# Side-chain swaps in a minibinder against short subunit dehydrogenase

The target was short subunit dehydrogenase.

Target sequence: MAETVGPIEVLQYSPIPQKNFMRPVLETTPADLVGPVEFSIYGPVAAVHQVLPGMRFLGTGTILFVNGGSAVRPAGRVTGTSIAFAGQAAYAQILHDEVAADGVHVAQLIIPGAIEPGHPRKDPEVLAETLWGLHRDRKGFRTFAEDLDA

Starting binder: MSKKKGEVEYTIIRKGKILQIGRTEKGNLVASLTEVEDIKEGFFKSFLQENIVVVSDEELEELLEEFRR

All structures and binding effects described here were predicted by computation, and none was measured in a laboratory.

## 1. V8Q/Y10F

Binder loop residue V8 grazed target S14 and I16. Y10, on the binder's first strand, lay against target Y13 and A47 and hydrogen-bonded to the G43 backbone. The candidate was predicted to bind much more weakly, so the starting design remained the parent. Q8 met target F39, while F10 added target L11 but lost the hydrogen bond. Either swap could have been responsible.

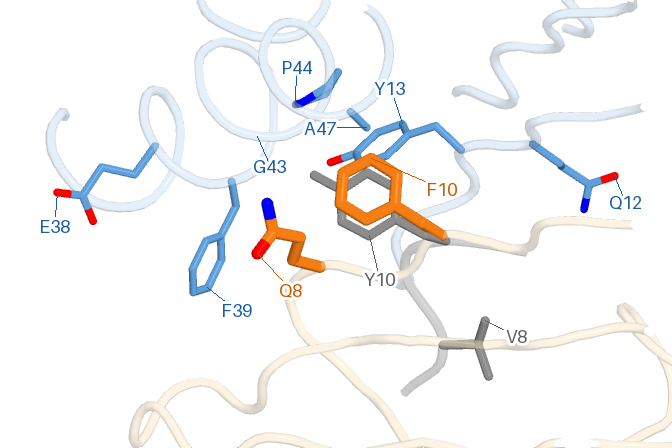
Binder swaps V8Q/Y10F near target Y13, F39, G43 and A47, with old side chains gray, new ones orange and target residues blue. These views use one predicted model apiece and draw its polar contacts as dashes; the discussion ignores those that don't recur across predictions.

## 2. I12L/T34E

I12, on the binder's first strand, touched target I8, while T34, on the third, had no lasting contact. Predicted binding was stronger, and this candidate became the parent. L12 rested against target L11, and E34 stayed off the interface. Leucine may have fitted this hydrophobic patch better, though its effect was not isolated.

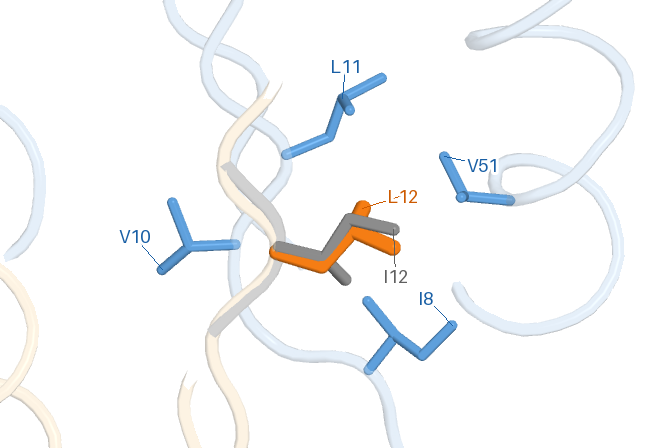
Binder swap I12L beside target I8, V10, L11 and V51.

## 3. V8L/F43W

Binder V8 skimmed target S14, P15 and I16. F43, on the binder's first helix, sat among target V10, L64, L131, W132 and H135. The modelled interaction got much weaker, and the parent was kept. L8 remained peripheral. W43 held the same neighbours and hydrogen-bonded to target Q12, but binder I39 lost target E9 and H135, suggesting that the larger ring disturbed the helix's fit.

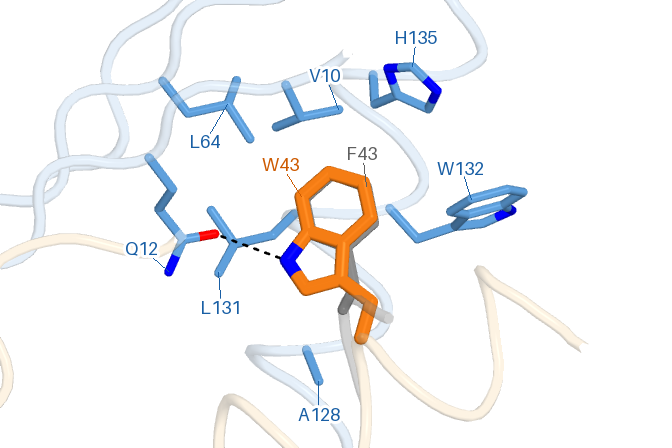
Binder swap F43W among target V10, Q12, L64, W132 and H135.

## 4. T11W/R14F

On the binder's first strand, T11 paired backbone to backbone with target Q12, and R14 touched target G6. These swaps were predicted to diminish binding sharply and were dropped. W11 kept the pairing and lay across target Q12 and S14, while F14 added target E9. The added contacts did not explain the decline.

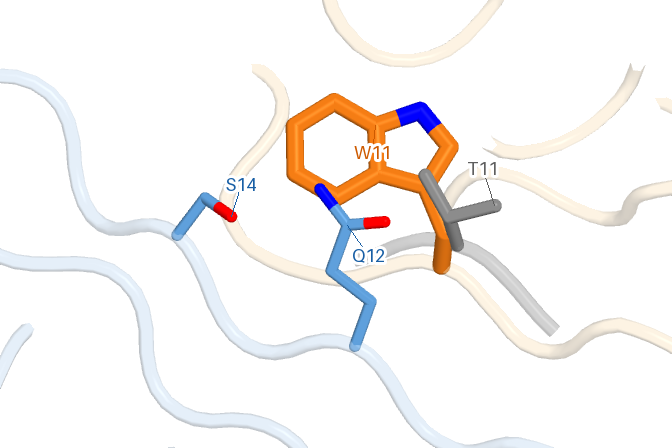
Binder swap T11W beside target Q12 and S14.

## 5. E7S/L12F

Binder loop residue E7 contacted target I16, and binder L12 contacted target L11. Predicted binding was essentially unchanged, so the parent stayed. S7 still met I16, and F12 spanned target I8, L11 and V51. The patch apparently had room for a ring without rewarding it.

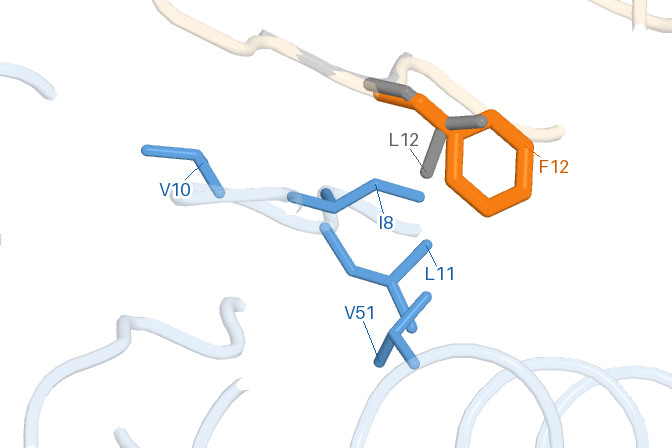
Binder swap L12F near target I8, L11 and V51.

## 6. Y10A/K40E

Binder Y10 touched target Y13, P44 and A47 and hydrogen-bonded to G43. K40, on the binder's first helix, leaned on target W132. The candidate was predicted to bind about as tightly as the parent and was not adopted. A10 retained only Y13, and E40 still reached W132. Tyrosine's ring and hydrogen bond therefore seemed dispensable, at least in this combination.

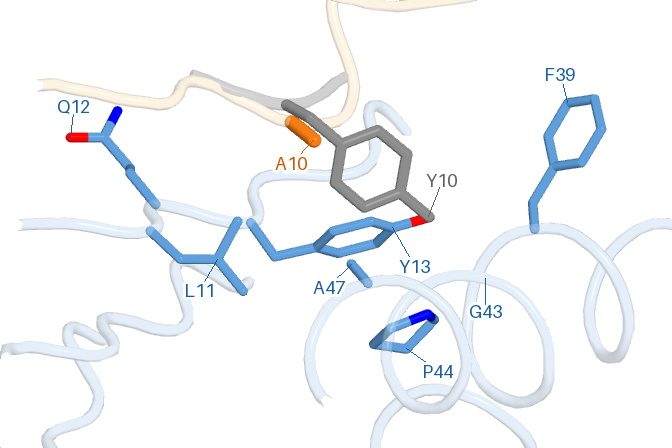
Binder swap Y10A near target Y13, G43, P44 and A47.

## 7. Y10F/R14E

Binder Y10 again started beside target Y13, G43, P44 and A47, with binder R14 against target G6. Predicted binding was weaker, and neither swap was kept. F10 lost the hydrogen bond and gained target L11, while E14 only brushed the target from G6 to E9. Binder F44 and F47 both lost target A128, so looser helix packing may have contributed.

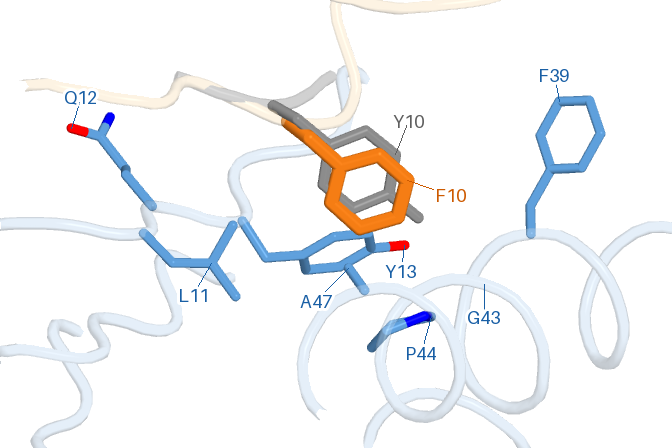
Binder swap Y10F among target L11, Y13, G43, P44 and A47.

## 8. F44L/L64I

F44, on the binder's first helix, lay against target E125 and A128. The binder's L64, on its second helix, made no persistent contact. The pair was predicted to boost binding and joined I12L/T34E in the new parent. L44 kept both neighbours and added target P124, which binder L48 also reached, while binder F47 gained target I111. The smaller residue at 44 plausibly let the helix settle closer, although I64 could have helped indirectly.

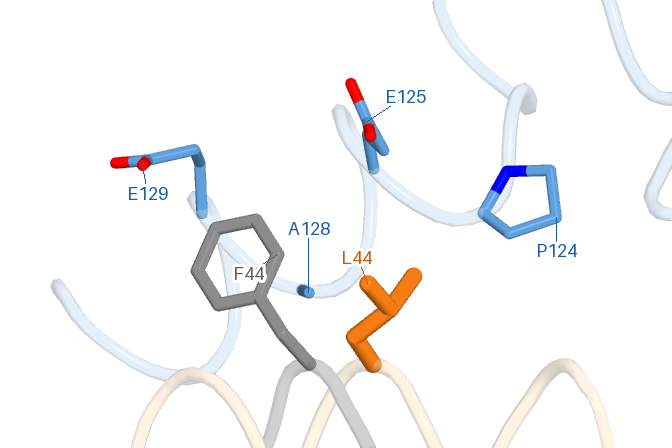
Binder swap F44L beside target P124, E125, A128 and E129.

## 9. T11S/F43L

Binder T11 paired with target Q12, and binder F43 filled the pocket formed by target V10, L64, A128, L131, W132 and H135. The modelled interaction held roughly steady, leaving the parent in place. S11 preserved the backbone pairing, and L43 kept A128, L131 and W132. A smaller hydrophobic side chain appeared sufficient here.

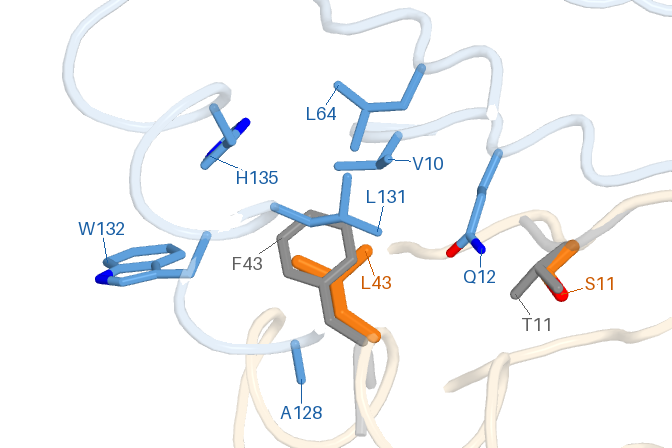
Binder swaps T11S/F43L near target Q12, A128, L131 and W132.

## 10. E9K/I13R

Binder E9 formed a backbone hydrogen bond with target S14. Binder I13 paired similarly with target E9 and V10, and its side chain rested on V10. Predicted binding was far weaker, and the swaps were discarded. The backbone bonds survived, and R13 added a hydrogen bond to target Q12. Placing a charge against hydrophobic V10 may have been costly, as may the charge reversal at binder position 9, but the contacts did not settle this.

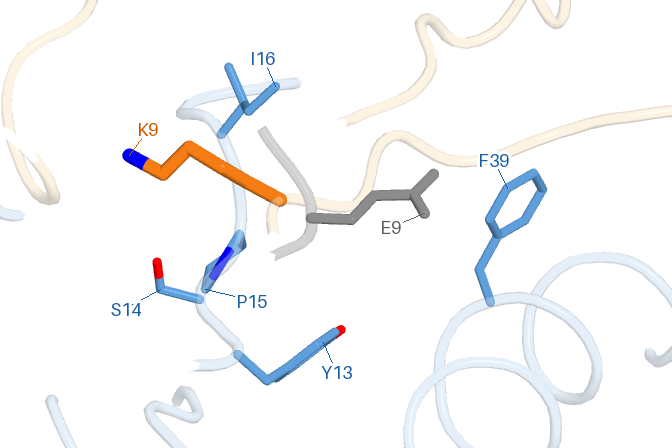
Binder swap E9K near target Y13, S14, I16 and F39.

## 11. F43R/R68N

Binder F43 occupied its hydrophobic pocket, while R68, on the second helix, grazed target M1, T4 and V5. This candidate was predicted to bind much more weakly and was set aside. N68 touched V5, but R43 retained only target W132. Binder L44 also lost target P124, and binder F47 lost target I111. The pocket probably could not accommodate a charged group.

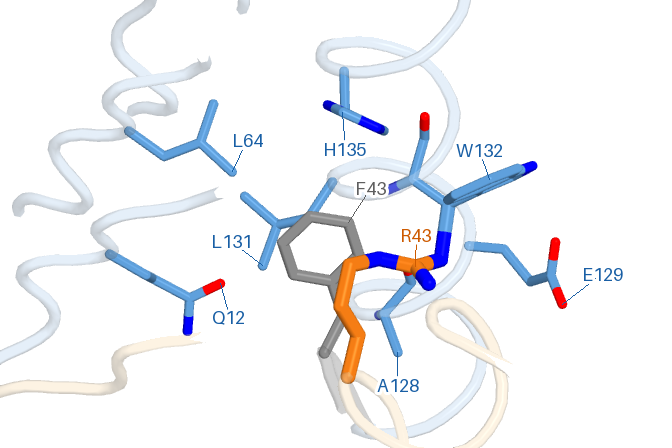
Binder swap F43R near target L64, L131, W132 and H135.

## 12. E25H/R68I

Binder loop residue E25 lightly touched target Q18, K19 and N20, and binder R68 skimmed the target's N-terminus. Little changed in predicted binding, and the parent stood. H25 stayed marginal, while I68 settled against target V5. Both positions seemed too peripheral to matter much.

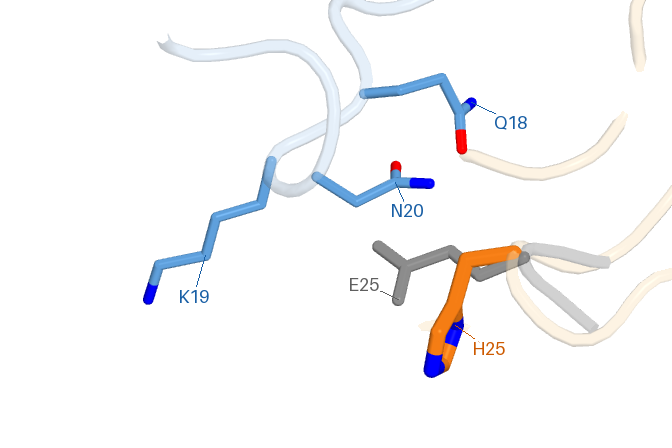
Binder swap E25H beside target Q18, K19 and N20.

## 13. F43N/S46N

On the binder's first helix, F43 sat in the pocket beside target L131 and W132, and S46 hydrogen-bonded to target Q12. The modelled interaction became far weaker, so the parent was retained. Neither asparagine held a stable contact, and the binder shifted, losing the salt bridge between its K40 and target E129. Loss of the hydrophobic anchor was a likely cause, though the missing S46 bond could also have mattered.

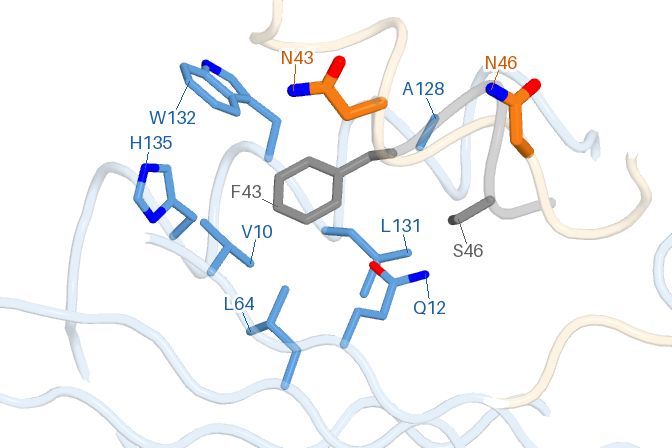
Binder swaps F43N/S46N near target V10, Q12, L131 and W132.

## 14. K40E/R69V

Binder K40 touched target W132 and formed a salt bridge with target E129, while the binder's terminal R69 had no regular partner. The swaps were predicted to diminish binding and were not carried forward. E40 kept only W132, and V69 remained unengaged. Replacing the bridge with like charges probably hurt. The parent of candidate 6 had lacked this bridge, which might explain why K40E was tolerated there.

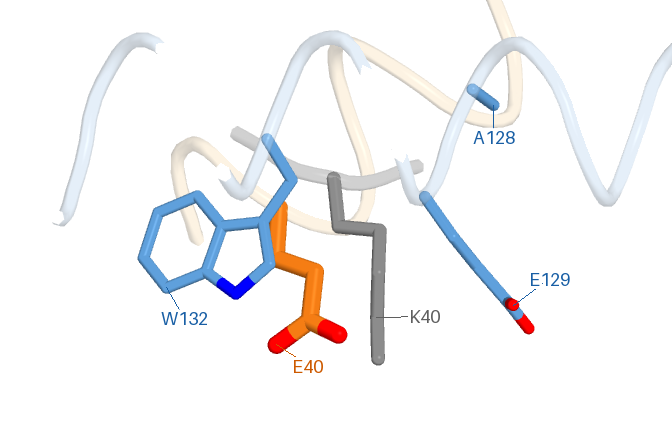
Binder swap K40E beside target A128, E129 and W132.

## 15. T11I/F67D

Binder T11 paired with target Q12, and F67, on the binder's second helix, covered target I8. Predicted binding was much weaker, and the parent stayed. I11 kept the pairing and added side-chain contact with Q12, whereas D67 left I8 and merely brushed target V5. Uncovering hydrophobic I8 was a plausible cost, although a penalty for extra bulk at binder position 11 could not be excluded.

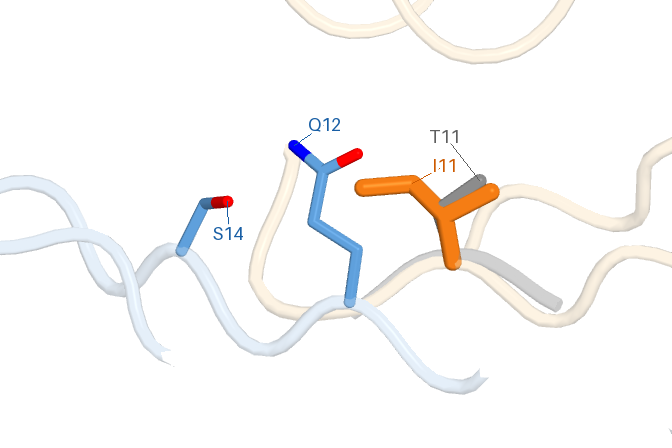
Binder swap T11I beside target Q12 and S14.

## 16. F43M/R68M

Binder F43 contacted target V10, L64, A128, L131, W132 and H135, and binder R68 lay loosely by target M1, T4 and V5. The candidate was predicted to bind about as well as the parent, which was kept. M43 held V10, L131, W132 and H135, and M68 reached target I8. Flexible, nonpolar methionine seemed an adequate substitute for the ring.

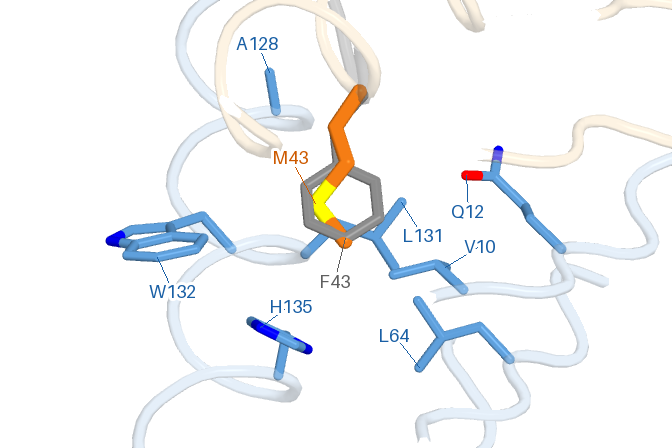
Binder swap F43M among target V10, L131, W132 and H135.

## The final design and what the predictions favored

The best design was candidate 8, carrying I12L/T34E/F44L/L64I. It was predicted to bind much more tightly than the starting binder, with a confidently modelled interface.

Final binder: MSKKKGEVEYTLIRKGKILQIGRTEKGNLVASLEEVEDIKEGFLKSFLQENIVVVSDEELEELIEEFRR

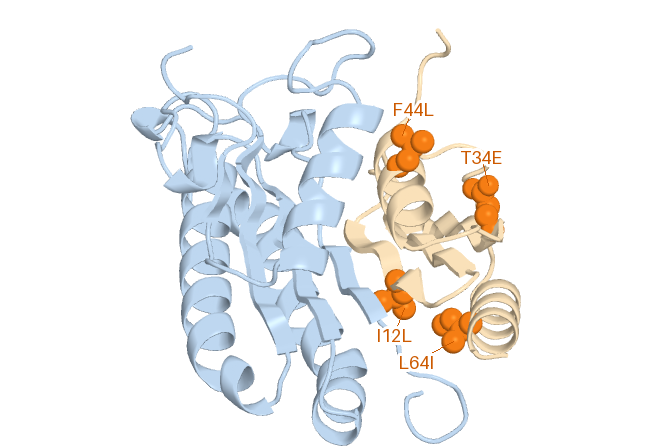
The whole final complex, with the target pale blue, the binder pale orange and the I12L/T34E/F44L/L64I side chains as orange spheres.

The predictions favored a binder strand whose positions 9, 11 and 13 paired with the target backbone from E9 to S14. Leucine or phenylalanine suited binder position 12, and small threonine or serine suited 11. Candidates with more bulk at 11, or positive charges at 9 and 13, fared poorly. So did those with phenylalanine at 10, although alanine was tolerated there.

The binder's first helix supplied the main hydrophobic face through I39, F43, L44, F47 and L48. Position 43 did best with phenylalanine, leucine or methionine, and the favored design had leucine rather than phenylalanine at 44. Around this core, binder K40 bridged to target E129, S46 bonded to target Q12, and F67 covered target I8. Because every swap came paired with another, these preferences remained inferences. Within that limit, the predictions argued against oversized, charged or polar residues at 43, and against acidic residues at 40 or 67 in the final design.